The target was a DUF1330 domain-containing protein from Alphaproteobacteria, possibly a single domain of a longer chain.

Target sequence: MSVNLENHVALEKLMACYGDGSDGTAPTPEVWAHIFERDDTAPLTLINFFKLRDIAAYPAPKDAPAPALSGQEAFNRYAAVSMPTMQSVGGRFLHMGPFEGMFCGSKEAWDLIVVGAYPNTKALISLVSNEDYISAYKHRRAACEKQKVYLSGLIS

Its binding site combined a helical face with a neighbouring, mostly nonpolar patch of strands. The binder was a nanobody, numbered here sequentially rather than by an antibody scheme.

Starting design: DVQLVESGGGLVQAGGSLRLSCAASGFTSRNDVMYWGRQAPGKGREWVSGIDGGGTITAYASSVKGRFTISRDNAKNTLYLQMNNLKPEDTALYYCVKFDFLKLLSRSSSSNFIYWGQGTQVTVSS

The two are predicted to dock like this:
Amino acid sequence: MSVNLENHVALEKLMACYGDGSDGTAPTPEVWAHIFERDDTAPLTLINFFKLRDIAAYPAPKDAPAPALSGQEAFNRYAAVSMPTMQSVGGRFLHMGPFEGMFCGSKEAWDLIVVGAYPNTKALISLVSNEDYISAYKHRRAACEKQKVYLSGLIS
Amino acid sequence: DVQLVESGGGLVQAGGSLRLSCAASGFTSRNDVMYWGRQAPGKGREWVSGIDGGGTITAYASSVKGRFTISRDNAKNTLYLQMNNLKPEDTALYYCVKFDFLKLLSRSSSSNFIYWGQGTQVTVSS
């Protein structure tokens, strides 16, 4: 029993929207629990690595546009929503740029690095709970061959 | 070379309407995302609205949702912002932004992937 009943209900709702994270496209229940238990006034940063598909792949065929989109076009649909929504919750982008390879460490291949900062945990929860953002997330899934998103605290 | 030129700004009374245009020289495509941003005096830039390359998906900052409408005409390479029920807090320099995701993904070190217009001033009197 790691969460109270109210957090358990909120966790169930987020998992219904985003899945359980077993495919690496969304937070796992453990990550959601950490977020809910975090100081909701503490700032945080999400560091996103994206590898885009050549052709977008929508898990639900009914969501797939005709004609088929490139990964870039699908990502653009997500970006058109996520950029204004990010600002509406008080977030901001610290970085957006191409992946140019590993400075050191094991080889990885990505296309895009995006760093988003949130003034507090409440802002992040507001973003992921926003109806327009939830609806647009399918485009991010369809666009990305793979992704990694690191959750980090901000140094003041 | 991409140029973005905004027009349609001006002085308007609260409750009024304005329509902004952004003429884009150069190629526009389904791979471009376009936005309207604004900057009030002494404040940082903020994103106001966004639209995908095909014009299918639109989004708005909460402060303007229901009052502003973004649209694009790709045949004319033009982005629009219809602003209704204007408030004094909407006073700002409004500018359009184009994200060239082809340039971003091409990893060209000499290419810009974000283009900014010079802006058009909107002033809403109380």

The nanobody's first two binding loops, CDR1 and CDR2, met the helical face. There, binder Y35 hydrogen-bonded to the backbone of target A79, and binder D52 formed a salt bridge with target R77. The third loop, CDR3, reached target Q72 and F75 and strand residues including L52, M96 and L112. All structures and outcomes described here came from computation, not from experiment.

## Trial 1: L105P

Replacing CDR3 residue L105 with proline made the nanobody less likely to bind than the starting design, by the model. Leucine had rested against target L52, Q72 and D111, whereas proline found no lasting partner. Binder L104 also lost target G97 and L112, suggesting that proline's constrained backbone disturbed the adjoining loop.

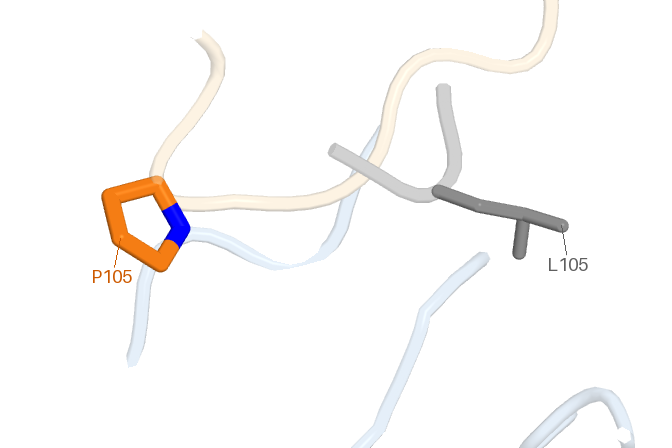
L105P is shown with the old binder laid onto the new pose, the old side chain gray and the new orange; target residues, blue elsewhere, are too distant to appear. Here and below, any dashes link polar atoms that lie close in one sampled model; some don't hold up in repeat predictions, and the text doesn't count them.

## Trial 2: T58I

With T58I in CDR2, predicted binding became far less likely. Threonine had only grazed target V81, yet the variant could not be placed reliably on the target. So marginal a contact did not explain so large a loss.

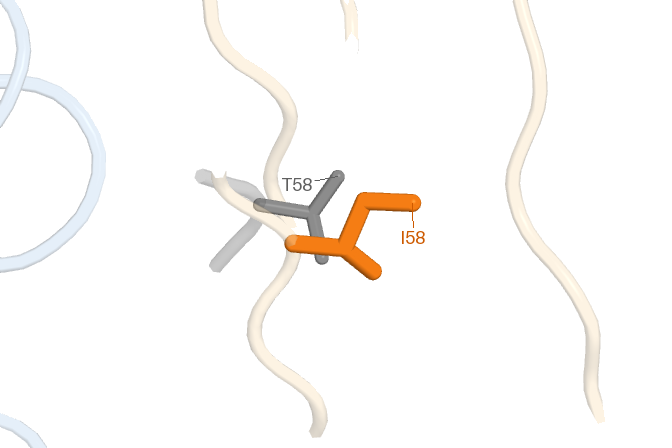
T58I is shown with no target residue near enough to draw.

## Trial 3: V33F, T56N, F101Y and L104F

Together, V33F, T56N, F101Y and L104F left the nanobody far less likely to bind, by the model. Binder V33 had touched target N76 and A80, T56 had met R77, F101 had covered Q72, F75 and N76, and L104 had lain against G97 and L112. No dependable complex emerged. Added bulk may have crowded the interface, but no single replacement could be blamed.

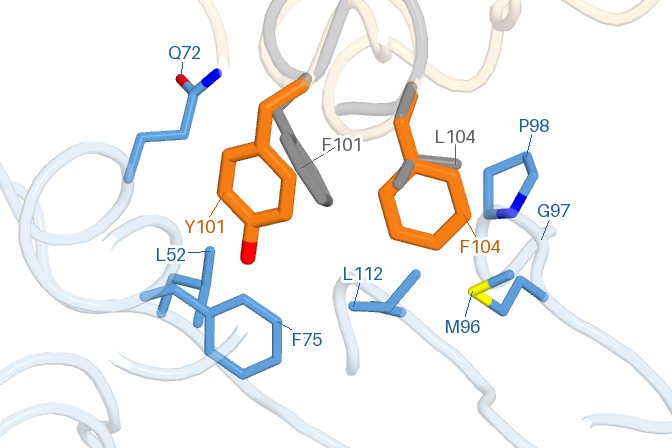
F101Y and L104F are laid onto the earlier pose beside target L52, Q72, F75, M96, G97, P98 and L112.

## Trial 4: L104G

The CDR3 replacement L104G lowered the modelled likelihood of binding. Leucine's packing against target G97 and L112 gave way to a faint touch on P98, and binder L105 lost target Q72. Binder F101 picked up target L112, and binder F113 reached G97 and P98, but this apparently did not compensate for the missing side chain or glycine's greater flexibility.

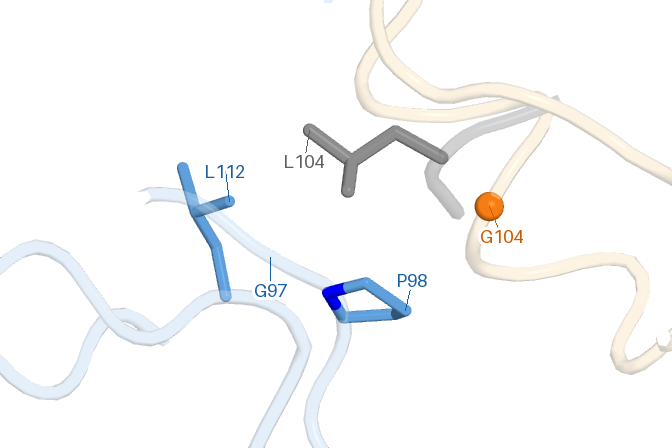
L104G appears with target G97, P98 and L112.

## Trial 5: L102V

After L102V in CDR3, the nanobody was about as likely to bind as before, by the model. The shorter valine only brushed target Q72, where leucine had packed, while binder R107 gained a hydrogen bond to the backbone of target W110. These changes may have been minor or may have cancelled. The starting design remained the running best.

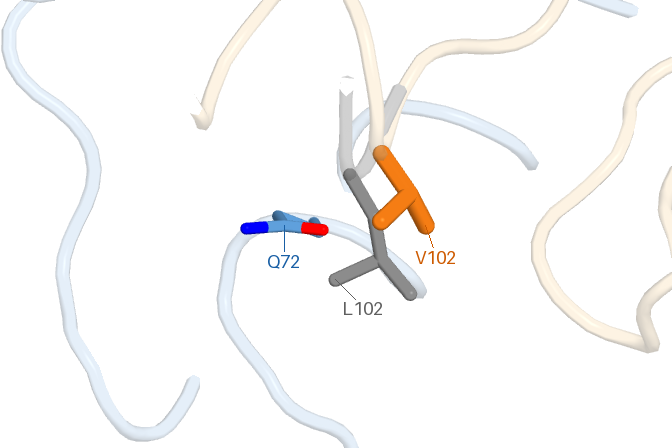
L102V is drawn beside target Q72.

## Trial 6: F99L

The CDR3 replacement F99L made the nanobody more likely to bind, by the model, and was carried forward. Phenylalanine had contacted target M83 and M96; leucine kept only M96. The gain therefore did not come from an added contact. A smaller, still nonpolar side chain perhaps fitted more comfortably beside the methionines.

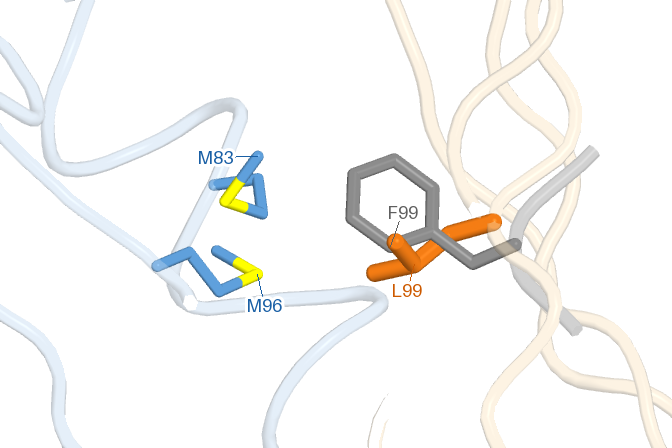
F99L is shown with target M83 and M96.

## Trial 7: L102F

Introducing L102F into the new running best left the predicted chance of binding essentially unchanged, and it was not kept. Leucine had packed against target Q72, while the larger phenylalanine only skimmed it. In this loop setting, the ring apparently found no extra surface to cover.

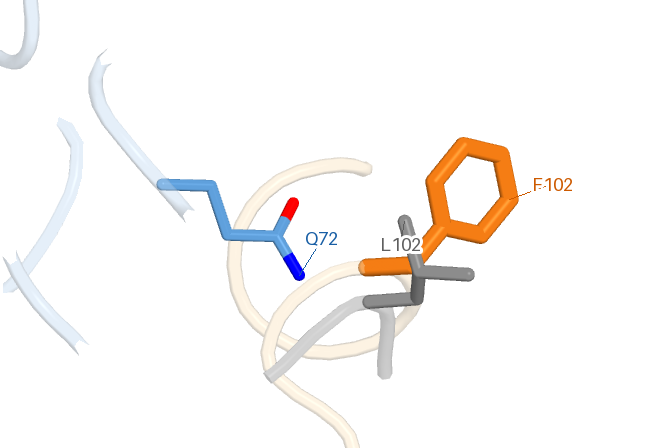
L102F appears next to target Q72.

## Trial 8: L99N

With L99N, the model judged binding less likely. Asparagine gave up leucine's contact with target M96 and scarcely reached M83, while binder T56 lost its packing against target R77. Since asparagine and leucine are similar in shape, the result suggested that a polar amide suited these methionines poorly.

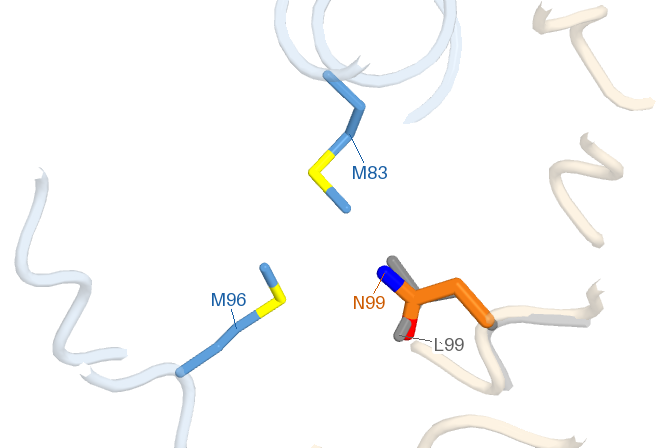
L99N is drawn with target M83 and M96.

## Trial 9: Y35I, G50D, S106T and F113Y

The combination of Y35I, G50D, S106T and F113Y was far less likely to bind, by the model, and gave no trustworthy arrangement. Binder Y35 had bonded to the backbone of target A79 and lain against A80, M83 and P84; isoleucine's side chain could not supply that bond. G50D put a charge near target A80 and P84, and F113Y altered a ring resting on M96 and G97. Binder S106 had lacked a stable contact. The individual effects remained unresolved.

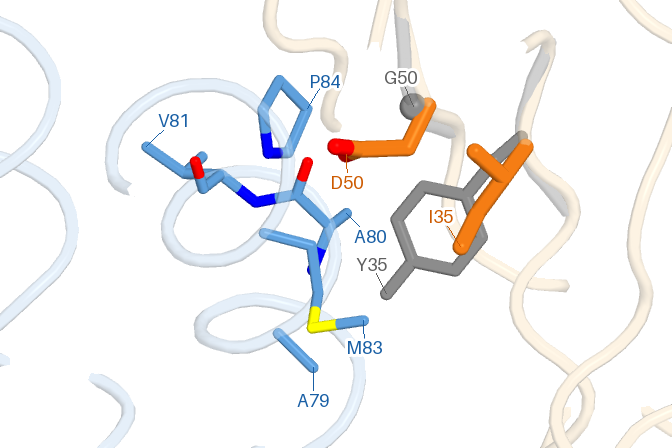
Y35I and G50D are overlaid on the earlier pose with target A79, A80, V81, M83 and P84.

## Trial 10: D32G, L99I, L102I and L104F

D32G, L99I, L102I and L104F jointly made predicted binding far less likely. Binder position 32 lost a glancing contact with target N76, and position 99 switched from M96 to M83. Binder I102 still met target Q72, and F104 retained G97, P98 and L112. These modest shifts did not account for the size of the decline.

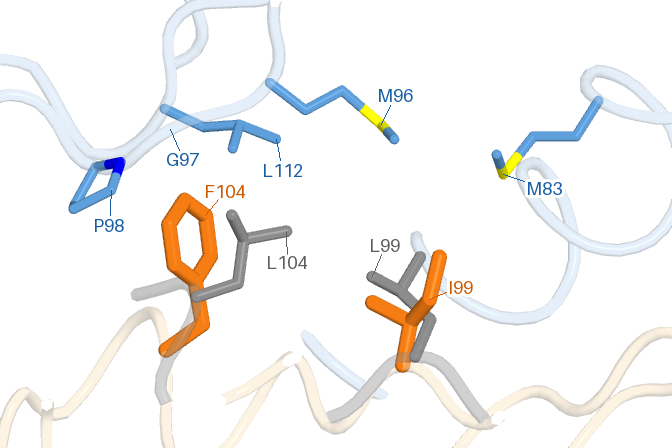
L104F and L99I appear with target M83, M96, G97, P98 and L112.

## Trial 11: T56M

The CDR2 replacement T56M reduced the likelihood of binding in the model. Threonine had both packed against target R77 and hydrogen-bonded to it. Methionine preserved only the packing, which suggested that this arginine was better served by a polar partner.

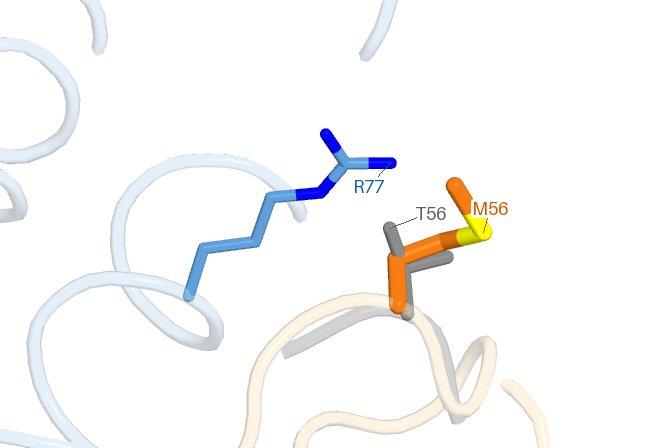
T56M is shown beside target R77.

## Trial 12: L99Y

A nanobody carrying L99Y was far less likely to bind, by the model. Leucine had leaned on target M96, but the tyrosine variant had no reliable placement. Tyrosine combined the bulk of phenylalanine with a polar group, and the earlier replacements at this position suggested that both were unwelcome.

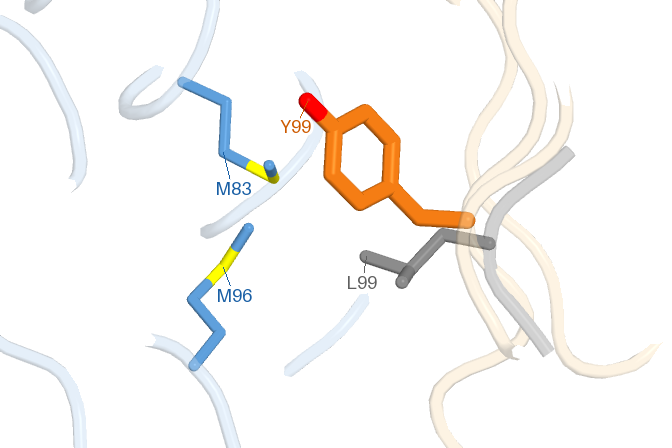
L99Y appears with target M83 and M96.

## Trial 13: V33P, Y35H, D52E and L104Y

When V33P, Y35H, D52E and L104Y were combined, modelled binding became far less likely. The replacements affected binder residues that packed on target N76 and A80, bonded to A79, paired with R77, and covered G97, P98 and L112, respectively. With so much of the interface altered and no convincing complex predicted, the cause could not be narrowed down.

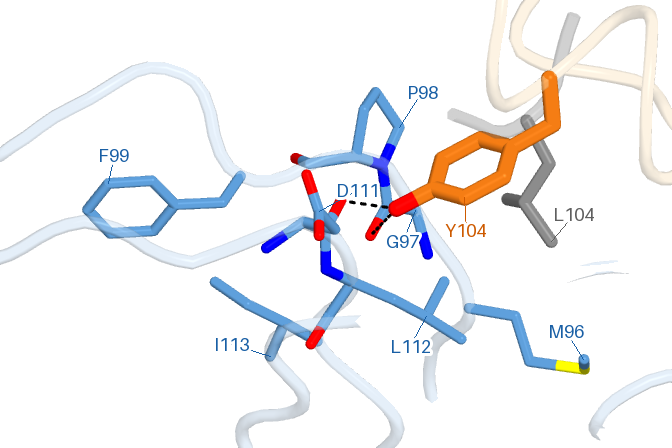
L104Y is drawn with target M96 through F99 and D111 through I113.

## Trial 14: I51D

I51D in CDR2 left the nanobody less likely to bind, according to the model. Both side chains only grazed target A80, and binder N31 even gained a contact with target E73, so the contacts did not explain the loss. This position usually faces into a nanobody's core, where a charge may have been unfavorable.

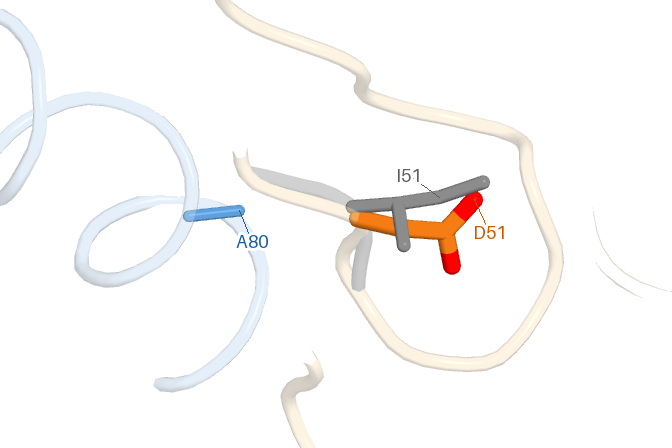
I51D is shown near target A80.

## Trial 15: Y35R, L105M, R107K and F113Y

The set Y35R, L105M, R107K and F113Y sharply lowered the predicted chance of binding. Binder Y35 and R107 had hydrogen-bonded to the target backbone at A79 and F99, respectively. Binder L105 had touched target L52, Q72 and D111, and F113 had met M96 and G97. The variant's placement was uncertain. A charge facing the nonpolar helical surface at position 35 was one plausible cause, but it was not isolated.

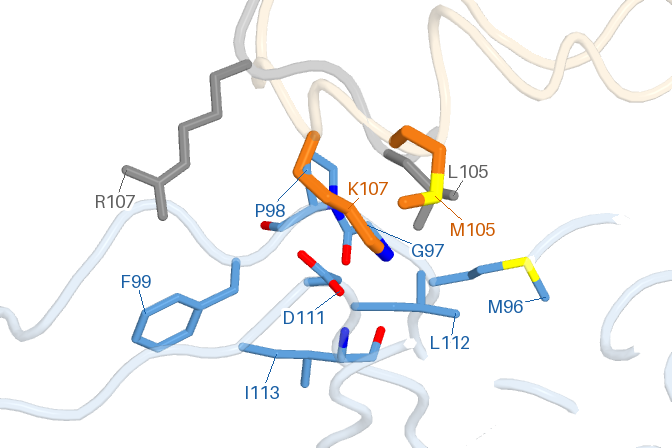
L105M and R107K are laid onto the earlier pose with target M96 through F99 and D111 through I113.

## Trial 16: I57V

With I57V in CDR2, the nanobody was more likely to bind, by the model, and this replacement joined F99L in the running best. Valine maintained isoleucine's packing against target R77. Binder framework residues R45 and W47 gained backbone hydrogen bonds to target Q87, while binder L99 lost target M96. Trimming the side chain may have let the nanobody settle differently along the helical face.

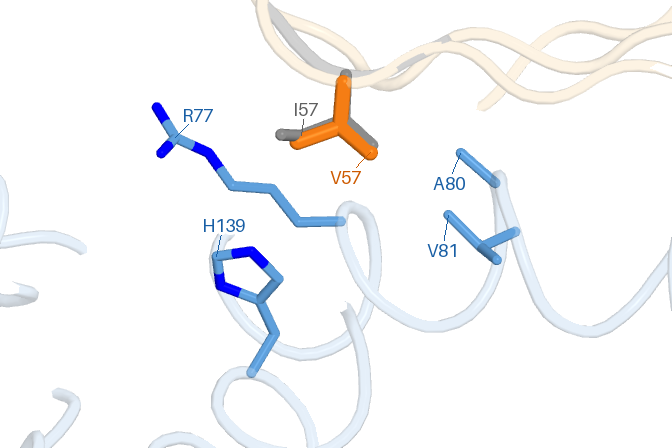
I57V appears with target R77, A80, V81 and H139.

## Trial 17: T56D, L99M, L102F and L104N

Combining T56D, L99M, L102F and L104N made binding more likely in the model, and all four were carried forward. Binder D56 replaced threonine's hydrogen bond to target R77 with a salt bridge. The flexible, nonpolar M99 reached target M83 and M96, where leucine no longer held a contact. Binder F102 nestled against target L52, Q72, F75 and L112, whereas leucine had only brushed Q72.

Meanwhile, binder N104 gave up target M96, G97 and L112. Binder F101 exchanged target N76 for L112, binder L105 lost L52, and binder R45 lost its bond to Q87. Since L102F alone had been neutral earlier, withdrawing L104 may have opened room for the ring, although no one replacement could be credited.

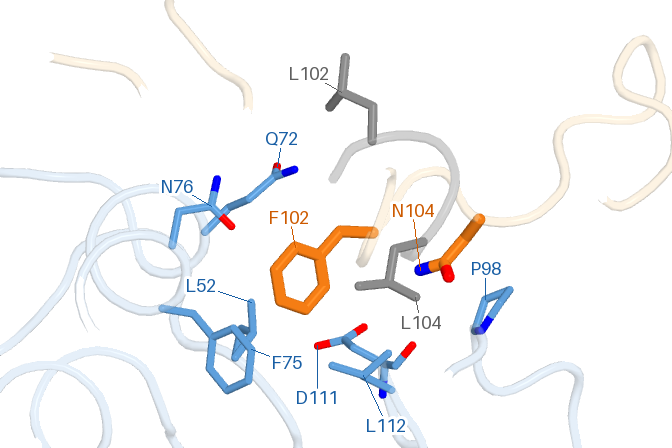
L102F and L104N are shown with target L52, Q72, F75, N76, P98, D111 and L112.

## Trial 18: V33E, Y35K, T58Q and I114T

With V33E, Y35K, T58Q and I114T, the nanobody was far less likely to bind than the running best, by the model. Binder V33 and Y35 had together covered target N76, A80, M83 and P84, while T58 and I114 had lightly touched V81 and M96. No credible complex resulted. Burying new charges against the largely nonpolar helix may have been costly, though position 58 had also proved sensitive on its own.

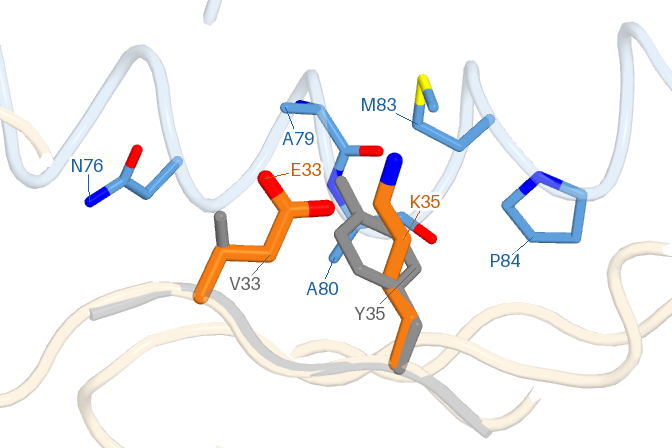
V33E and Y35K are overlaid on the earlier pose with target N76, A79, A80, M83 and P84.

## What the predictions favored

The overall best design came from trial 17 and was far more likely to bind than the starting design, by the model. It differed by T56D, I57V, F99M, L102F and L104N, and its interface was predicted with confidence.

Final design: DVQLVESGGGLVQAGGSLRLSCAASGFTSRNDVMYWGRQAPGKGREWVSGIDGGGDVTAYASSVKGRFTISRDNAKNTLYLQMNNLKPEDTALYYCVKMDFFKNLSRSSSSNFIYWGQGTQVTVSS

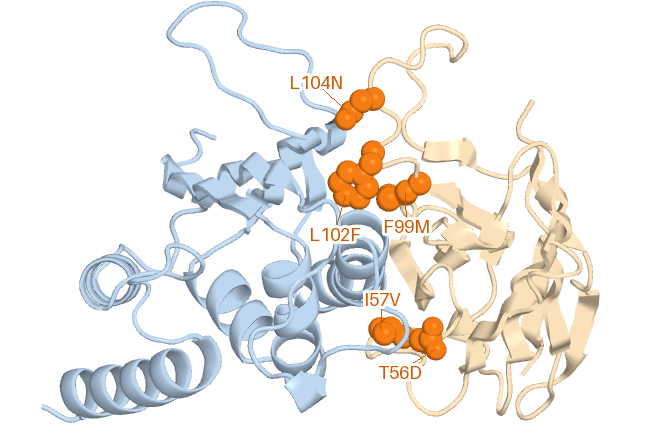
The final complex is shown with the target pale blue, the binder pale orange and the side chains changed from the start as orange spheres.

On the helical face, the predictions favored keeping binder V33 against target N76 and A80, and Y35 for both its ring packing and its hydrogen bond to A79. Target R77 was best served by acidic binder residues at 52 and 56 beside a small nonpolar valine at 57. The framework also contributed, with binder W47 against target M83 and Q87 and binder K65 paired with target D132.

Toward the strands, the predictions favored nonpolar cover from CDR3: leucine or methionine at 99 near the target's methionines, and phenylalanines at 101, 102 and 113. Binder L104 was given up successfully only in a combination where F102 reached target L112.

The predictions disfavored asparagine or tyrosine at binder position 99, glycine at 104, proline at 105, methionine at 56, aspartate at 51 and isoleucine at 58, the last two despite minimal target contact. Every combination that altered V33 or Y35 also fared far worse, which argued for preserving both, although neither was tested alone.